Swaps at the interface of a nanobody designed against RedB

The target is the bacterial protein RedB: MPIDRVTPRAARGIFVLWLAVVGAGMGALWKYAQTPGPAAKAPDLWPKSSRIARDTRQPTLMLFAHPRCACSRATIGELAILMAHVQQRVAVHVLFYRPSRIDEGWTQTDLWRSAAAIPGVAVDADEDGAEATLFGSTVSGQALLYGADGRLRFNGGMTSARGHSGDNDGRSALTALLMDGASAQAVGTPVFGCSLRDLSAP

The starting binder is a nanobody (VHH): QVQLVESGGGLVQPRGSLRLSCAASGFTSSIFYYSWYRQAPGKEREMVSTILTGSPKKNYSDSVKGRFTISRDNAKNTVYLHMNSLKPEDTAVYYCNAFTADGNPWGQGTQVTVSS

A model of the two together, with the target as the first chain:
């Protein structure tokens, strides 16, 4: 019997297997896009050792970003939308991860420049993620809002999925907190983004 | 794809004025803001001014505050930079830039020269 002959049933079986593998791969990619990163274990009070001077007259928004994470483009875009409504009601710092001993061009990317151009936004490098460590952030796109009293009011992200712009619970919550006042307890939302310290991010 | 076309550059005497225009077309994604940048010979490109598309909120670099005004005509999808009290150090190629969901398109630039 020819052992190299492929029957129609075997060819159909190989094709079905290929479709299953492709379907499983597409499903895994979808699940990854919809899975939030670990929540920040942010301190309830502004850490004294931070190099960022907290504004005592208004809330301070901290945004932690990886400079090469394409998913964070949507977060920076949502920040621009937020600032259109709330500029002059909040001090905003965007902190971009910078590993030590790396060229400034590695950190000062299009995302850095896009954030720096937003009216009311200050941009700084976070050397070795020292500030991210103090604030317990590990995911690019993590936003933390501290009140003028130094208490945490918001811990979350400003997108509904990785790389997606549009209406989302995080931006809506931040707008409400800054326009209408804070609740007694911090508000939280999921964060969608890359690992903050990923040196292999394109 | 968003396309940006600058116009209005030219040669002007010190303390003179110019109005730059940036017409945007090809909208396939949201534009979050427009910026003007400039690059003088031998220098890095620097931000001059930004205007948000969702509000009239804007900023300026310290070197141009009080002399330059950015504005936007929503109906024409055009951004303007009114440059007054021009100085020789304002000589540069001026670029329009946009921040969009899909990228940061640049115009080709328009030359501004302030003679001494």
């Amino acid at each position: 019997m020819p052992i190299d002959r492929v029957t129609p049933r075997a060819a159909r079986g190989i094709f079905v297997l290929w479709l299953a593998v492709v379907g499983a791969g597409m499903g895994a990619l979808w699940k990854y896009a919809q899975t939030p990163g670990p929540a920040a274990k942010a301190p309830d009070l502004w850490p004294k050792s931070s190099r960022i001077a907290r504004d005592t007259r208004q809330p301070t928004l901290m945004l932690f970003a990886h400079p090469r994470c394409a998913c964070s483009r949507a977060t920076i875009g949502e920040l621009a939308i937020l600032m259109a409504h709330v500029q002059q009601r909040v001090a905003v710092h965007v902190l971009f991860y910078r590993p030590s001993r790396i060229d400034e061009g590695w950190t000062q990317t299009d995302l850095w420049r896009s954030a720096a151009a937003i009216p009311g936004v200050a941009v700084d490098a976070d050397e070795d993620g020292a500030e991210a460590t103090l604030f317990g952030s590990t995911v690019s796109g993590q936003a933390l809002l501290y009140g003028a009293d130094g208490r945490l009011r918001f811990n979350g992200g400003m997108t509904s999925a990785r790389g997606h712009s549009g209406d989302n619970d995080g931006r809506s919550a931040l707008t409400a907190l800054l326009m209408d006042g804070a609740s007694a307890q911090a508000v939280g939302t999921p964060v969608f983004g890359c690992s903050l310290r990923d040196l292999s991010a394109p | 794809q968003v396309q940006l076309v600058e116009s209005g550059g030219g040669l002007v005497q010190p303390r003179g004025s110019l109005r730059l225009s940036c017409a945007a077309s090809g909208f396939t994604s949201s534009i979050f803001y427009y910026s003007w940048y400039r690059q003088a010979p031998g220098k890095e490109r620097e931000m001059v001014s930004t205007i948000l598309t969702g509000s009239p909120k804007k900023n300026y670099s310290d070197s141009v505050k009080g002399r330059f005004t950015i504005s936007r005509d929503n109906a024409k999808n055009t951004v303007y930079l009114h440059m007054n009290s021009l100085k020789p150090e304002d000589t540069a190629v001026y670029y329009c830039n946009a921040f969009t969901a899909d990228g940061n398109p640049w115009g080709q630039g328009t030359q501004v020269t302030v003679s001494s």

The site on RedB comprises two helical stretches, Arg73 to His85 and Asp110 to Ala117, and nearby loop residues, including Gln87 and Ile118 to Val121. Much of it is nonpolar. Numbering runs sequentially along each chain rather than by an antibody scheme, and swaps always refer to the nanobody. All structures and binding outcomes here are computed, and none has been measured.

Trial 1 makes the swap G103P in CDR3, where Gly103 only grazes target Arg73. The variant ranks far worse than the starting design, and no reliable binding pose emerges. Proline restricts the backbone and removes its amide hydrogen, either of which may disturb this loop.

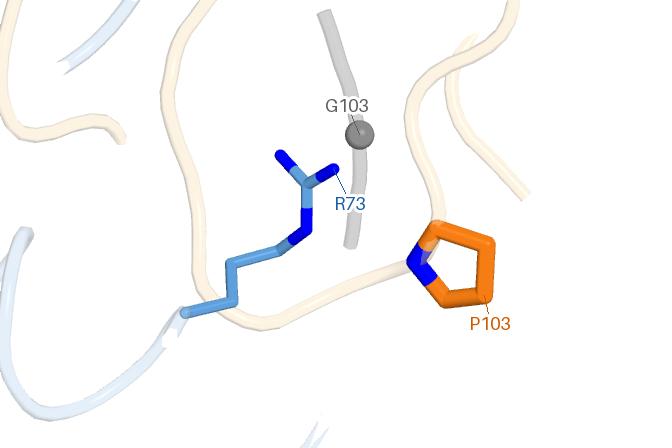
G103P beside target Arg73, with the old residue in gray, the new one in orange and the target in blue. Here and below, any dashes link polar atoms that lie close in one sampled model; the description keeps to bonds found in a majority of the models.

Trial 2 tests S55F. Ser55 in CDR2 rests against target Ala84 and hydrogen-bonds to its backbone. Predicted affinity falls sharply, and the nanobody cannot be placed with confidence. Phenylalanine lacks the hydroxyl and is probably too large to sit so close to the helix.

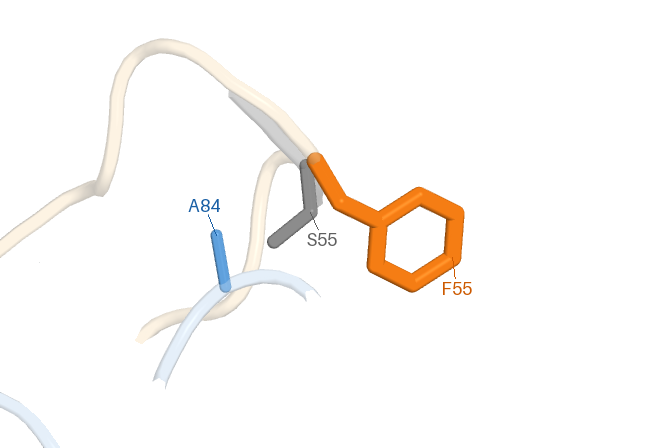
S55F beside target Ala84.

In trial 3, F99Q replaces a CDR3 ring that lies across target Arg73, Ile76, Gly77 and Ser114. The result is a much poorer predicted binder with an uncertain pose. A flexible, polar amide is likely a weak substitute for a broad nonpolar face spanning both helices.

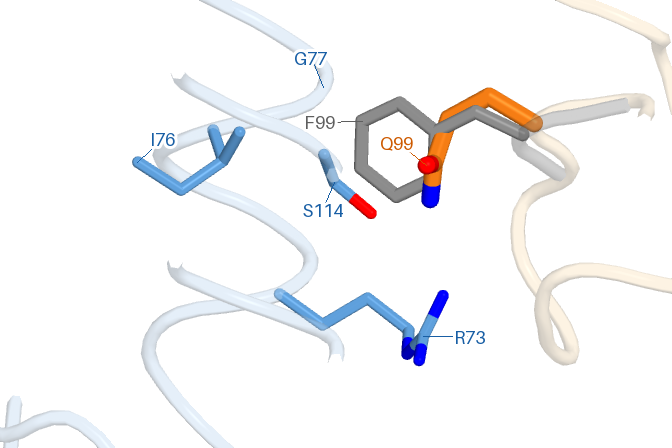
F99Q, overlaid on the earlier design's pose, with target Arg73, Ile76, Gly77 and Ser114.

Trial 4 introduces N59I in CDR2, where Asn59 leans on target Pro119. The swap is predicted to be strongly deleterious and leaves no dependable pose. Although proline offers a nonpolar surface, the backbone around it is polar and may be poorly served by a branched hydrocarbon.

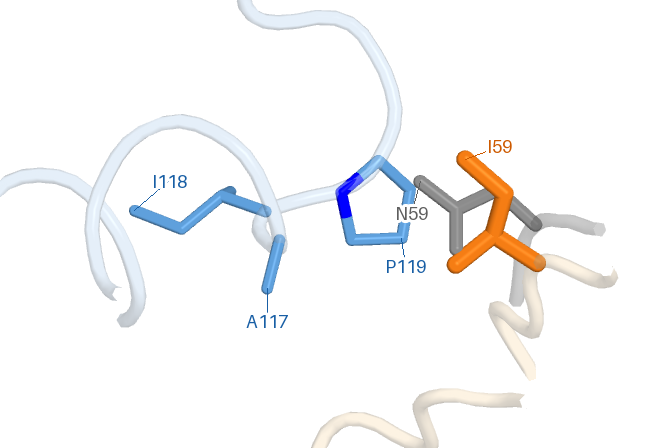
N59I near target Ala117, Ile118 and Pro119.

Trial 5 combines S35A+L52F+D102E. Leu52 in CDR2 sits against target Ala84 and Pro119, while binder Ser35 and Asp102 brush target Ala117 and Arg73, respectively. This design ranks far worse, with no well-defined complex. Crowding by the new ring is plausible, but its effect cannot be separated from those of the other swaps.

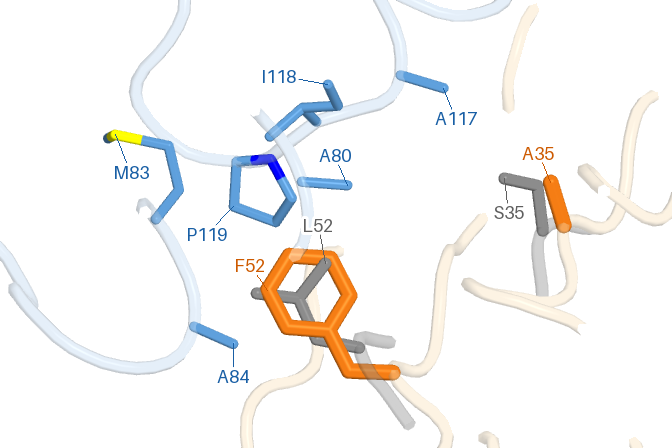
L52F and S35A among target Ala80, Met83, Ala84, Ala117, Ile118 and Pro119.

Trial 6 makes K57L+A101P+N104S. Lys57 in CDR2 contacts target Gln87. In CDR3, Ala101 lightly touches target Arg73, and Asn104 hydrogen-bonds to target Arg73 and Ser114. Predicted affinity falls steeply, and the pose is unresolved. Lost polar contacts or a stiffened CDR3 could contribute, though no single swap can be blamed.

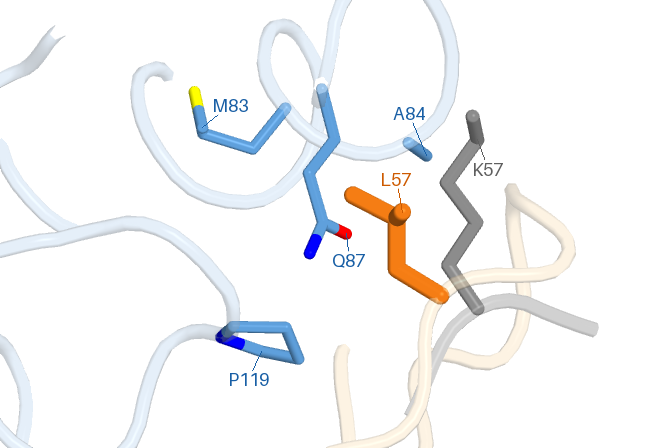
K57L, overlaid on the earlier design's pose, with target Met83, Ala84, Gln87 and Pro119.

Trial 7, still made from the starting design, tests N59R at the asparagine that rests on target Pro119. The variant ranks better and becomes the best design so far. Arg59 keeps the proline contact and hydrogen-bonds to the backbone of target Ala116, Ile118 and Val121. Its long reach and guanidinium donors appear well suited to the carbonyls exposed where the helix ends. This seems to outweigh the loss of binder Thr50's contact with target Pro119 and of binder Ser55's hydrogen bond.

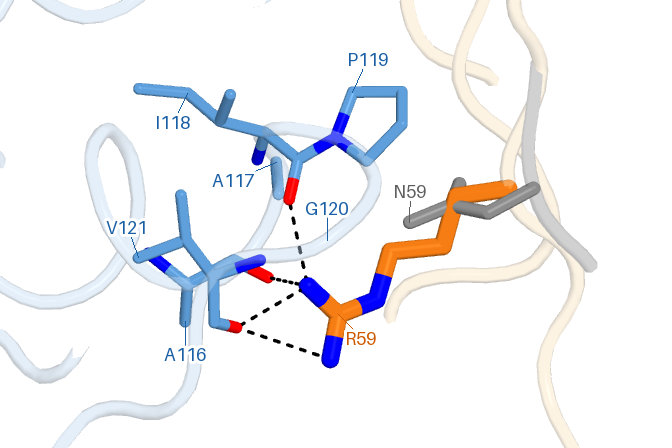
N59R beside the target segment from Ala116 to Val121.

With N59R carried forward, trial 8 tries F99I at the ring covering target Arg73, Ile76, Gly77 and Ser114. This is a far poorer predicted binder, without a trustworthy pose. Taken with the glutamine result, it suggests that nonpolar character alone is insufficient and that the ring's size or flatness matters.

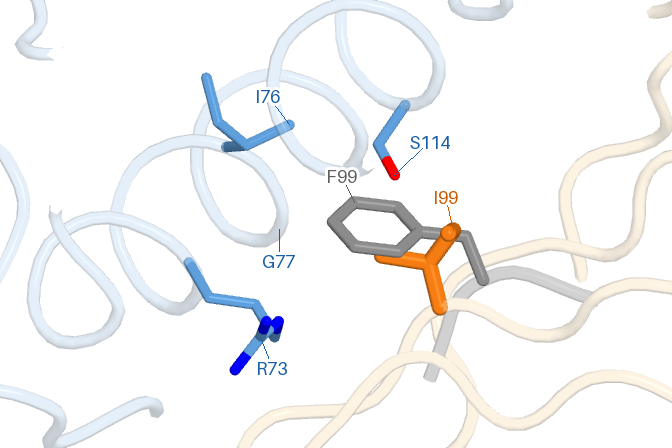
F99I with target Arg73, Ile76, Gly77 and Ser114.

Trial 9 makes S55V. In the best design so far, Ser55 still touches target Ala84 but has no hydrogen bond to it. The variant ranks far worse, and its placement is uncertain. Since there is no bond to lose, added bulk or reduced polarity is the likelier cause, and either would also fit the phenylalanine result.

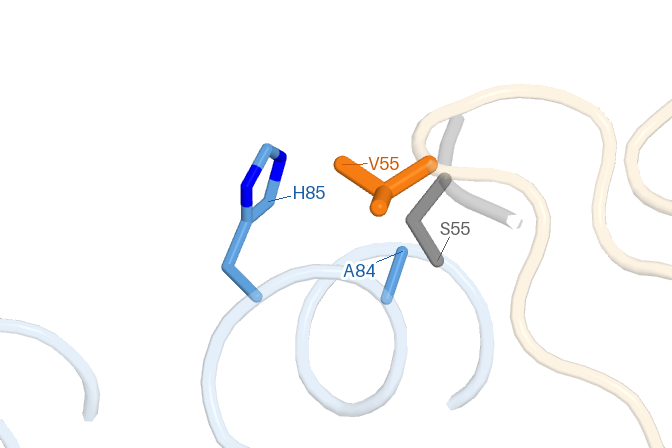
S55V beside target Ala84 and His85.

Trial 10 tests T50S+F99S+D102Y. Thr50 in CDR2 touches target Ala117 and hydrogen-bonds to its backbone, binder Phe99 bridges the helices, and binder Asp102 skims target Arg73. The combination is predicted to be highly deleterious and gives no credible pose. Removing the ring is a reasonable suspect given the earlier single swaps, although the other changes may add to the cost.

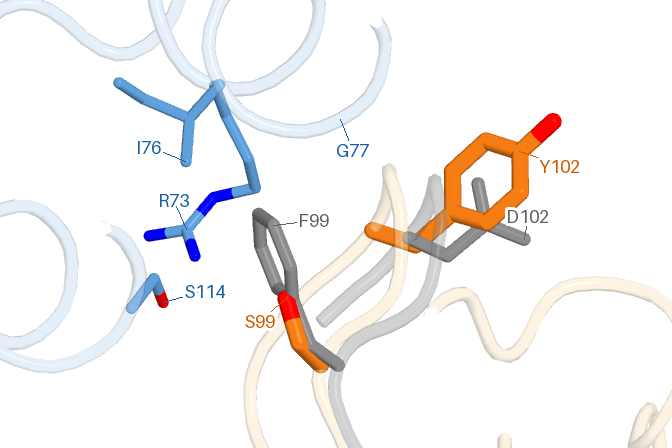
F99S and D102Y with target Arg73, Ile76, Gly77 and Ser114.

In trial 11, L52G removes the CDR2 side chain that lies against target Ala84 and Pro119. Predicted affinity falls a long way, and no convincing complex forms. Glycine probably leaves a gap in the nonpolar contact between helix and loop, and it may also loosen CDR2.

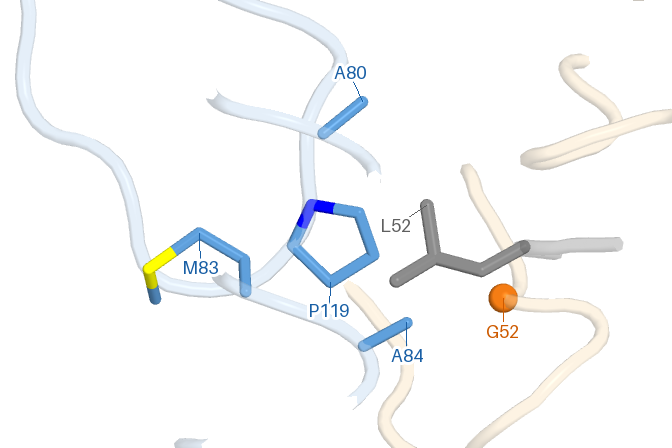
L52G with target Ala80, Met83, Ala84 and Pro119.

Trial 12 combines F32N+R59T+N104V. Phe32 in CDR1 covers target Gly77 and Ile81, binder Arg59 bonds to the backbone around target Pro119, and binder Asn104 bonds to target Arg73 and Ser114. The design ranks far worse. The new Asn32 hydrogen-bonds to the backbone of target Gly77 but gives up the ring's packing, Thr59 keeps only the proline contact, and Val104 scarcely reaches the former partners. Binder Thr100 and Gly103 also lose backbone hydrogen bonds to target Arg73, while binder Tyr33 gains contact with target Ala80. The penalty may reflect several of these losses together.

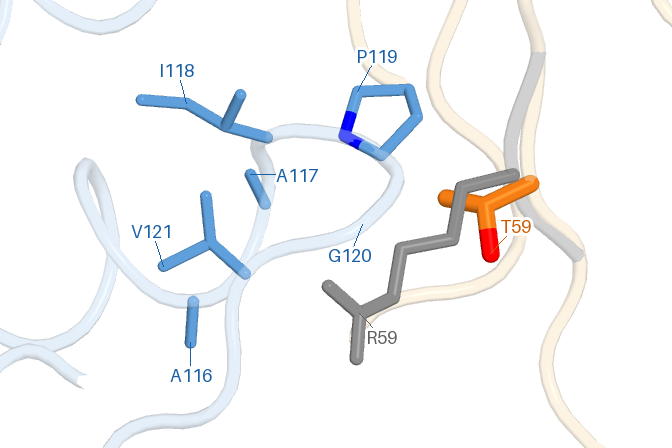
R59T beside the target segment from Ala116 to Val121.

Trial 13 makes F32P+T50D+G54L. Binder Phe32 lies on target Gly77 and Ile81, binder Thr50 bonds to target Ala117, and Gly54 in CDR2 just reaches target Ala84. The outcome is a much poorer predicted binder whose pose is unsettled. Loss of the ring, a charge near a backbone carbonyl and extra bulk in the turn are all possible causes.

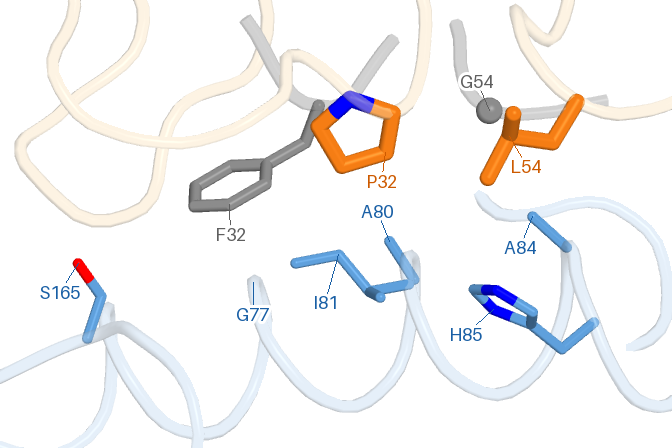
F32P and G54L with target Gly77, Ala80, Ile81, Ala84, His85 and Ser165.

Trial 14 tests K57A. In the best design so far, Lys57 lies against target Gln88 and Pro119. Predicted affinity rises sharply, and the swap is carried forward with N59R. Ala57 keeps only the proline contact. Binder Ser55 regains its hydrogen bond to target Ala84, while binder Thr100 and Gly103 lose theirs to target Arg73. A short side chain may let CDR2 settle more comfortably, but the contacts alone do not explain so large a gain.

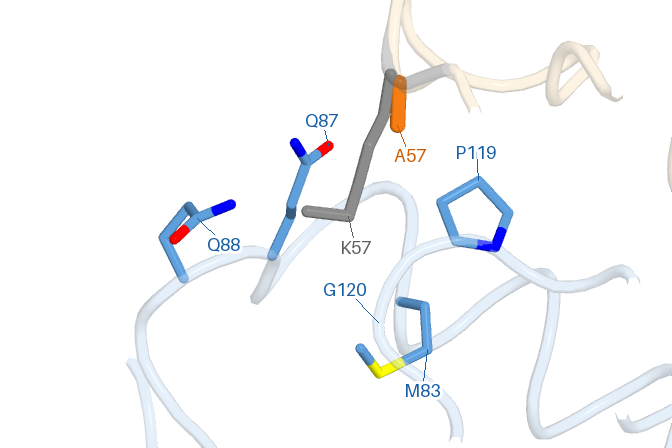
K57A with target Met83, Gln87, Gln88, Pro119 and Gly120.

Trial 15 makes N104S alone, at the CDR3 asparagine that hydrogen-bonds to target Arg73 and Ser114. The variant ranks far worse than the best design so far. Ser104 retains the bond to the arginine but loses the one to target Ser114, suggesting that it is too short to link the two helices.

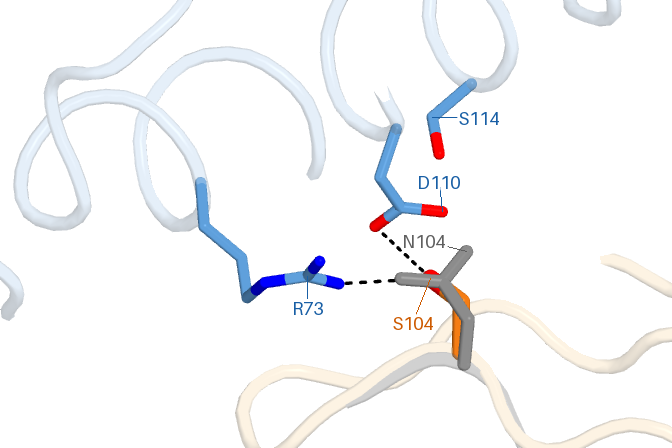
N104S with target Arg73, Asp110 and Ser114.

Trial 16 combines Y33F+G54A+D102S. Tyr33 in CDR1 contacts target Ser114, Ala117 and Ile118 and hydrogen-bonds to the backbone of that serine. Binder Gly54 and Asp102 graze target Ala84 and Arg73, respectively. The set is predicted to be beneficial, and all three swaps are kept. Phe33 lacks the hydrogen bond and nestles against target Ala80, Ser114 and Ile118. Ala54 lightly touches target Ala84 and His85, and Ser102 stays peripheral. Binder Phe99 gains contact with target Leu111, binder Thr100 and Gly103 recover their bonds to target Arg73, and binder Ala57 leaves target Pro119. Better seating of the rings may account for the gain, though no swap is tested alone.

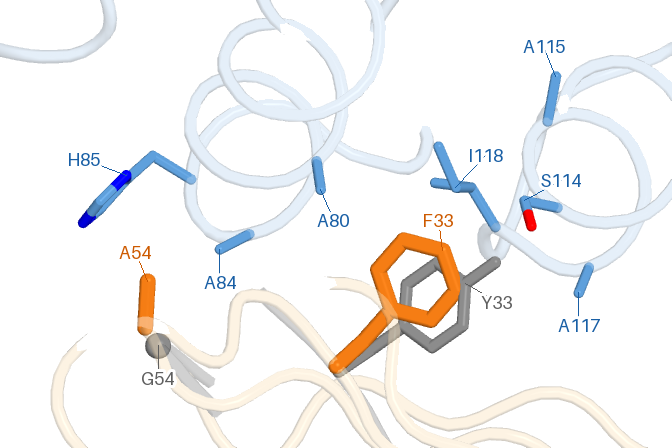
Y33F and G54A with target Ala80, Ala84, His85, Ser114, Ala117 and Ile118.

Trial 17 introduces T50P at the CDR2 threonine that touches target Ala117 and bonds to its backbone. Predicted affinity falls greatly. Pro50 hardly meets that alanine, which now contacts binder Met47. Binder Leu52 loses target Pro119, and binder Arg59 loses its bonds to target Ala116 and Ile118. Proline removes the hydroxyl and probably distorts the strand that positions these neighbors.

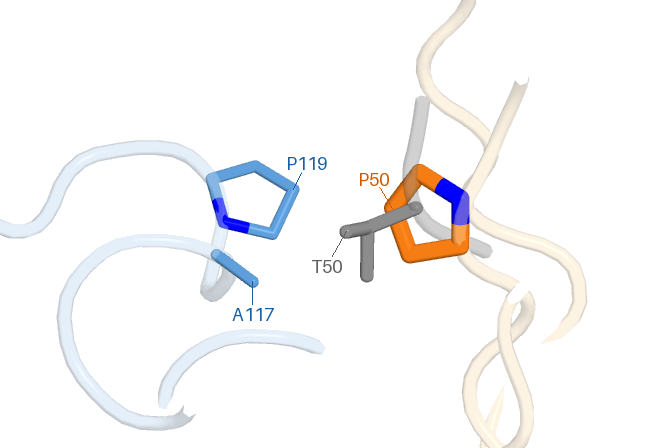
T50P beside target Ala117 and Pro119.

The best design overall is that of trial 16, which carries Y33F+G54A+K57A+N59R+D102S, ranks far better than the start and has a confidently predicted interface: QVQLVESGGGLVQPRGSLRLSCAASGFTSSIFFYSWYRQAPGKEREMVSTILTASPAKRYSDSVKGRFTISRDNAKNTVYLHMNSLKPEDTAVYYCNAFTASGNPWGQGTQVTVSS

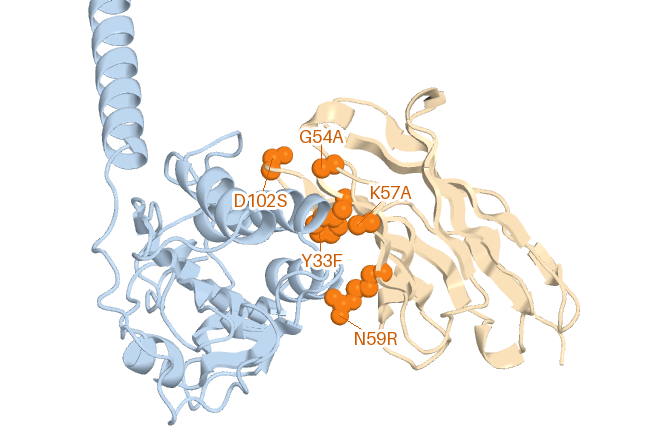
The final complex, with RedB in pale blue, the nanobody in pale orange and the side chains that differ from the start as orange spheres.

The predictions favor a binder that covers the small and nonpolar residues of the RedB helices with large hydrophobic side chains. Binder Phe99 spans the helices, and neither glutamine nor isoleucine substitutes for it. Binder Leu52 covers target Met83, Ala84 and Pro119, and trimming it to glycine is costly. Phenylalanines at binder positions 32 and 33 complete this surface, although both positions are varied only in combinations.

Around that core, the predictions favor polar groups with the right reach: arginine at binder position 59 for the backbone of target Ala116, Ile118 and Val121, threonine at 50 for the backbone of target Ala117, and asparagine at 104 to link target Arg73 and Ser114. The CDR2 turn does best with small residues, namely serine at 55, alanine at 57 and, less certainly, alanine at 54. The changes to avoid are larger nonpolar side chains at 55, isoleucine at 59, a shorter side chain at 104, loss of the ring at 99, and proline at 50 or 103.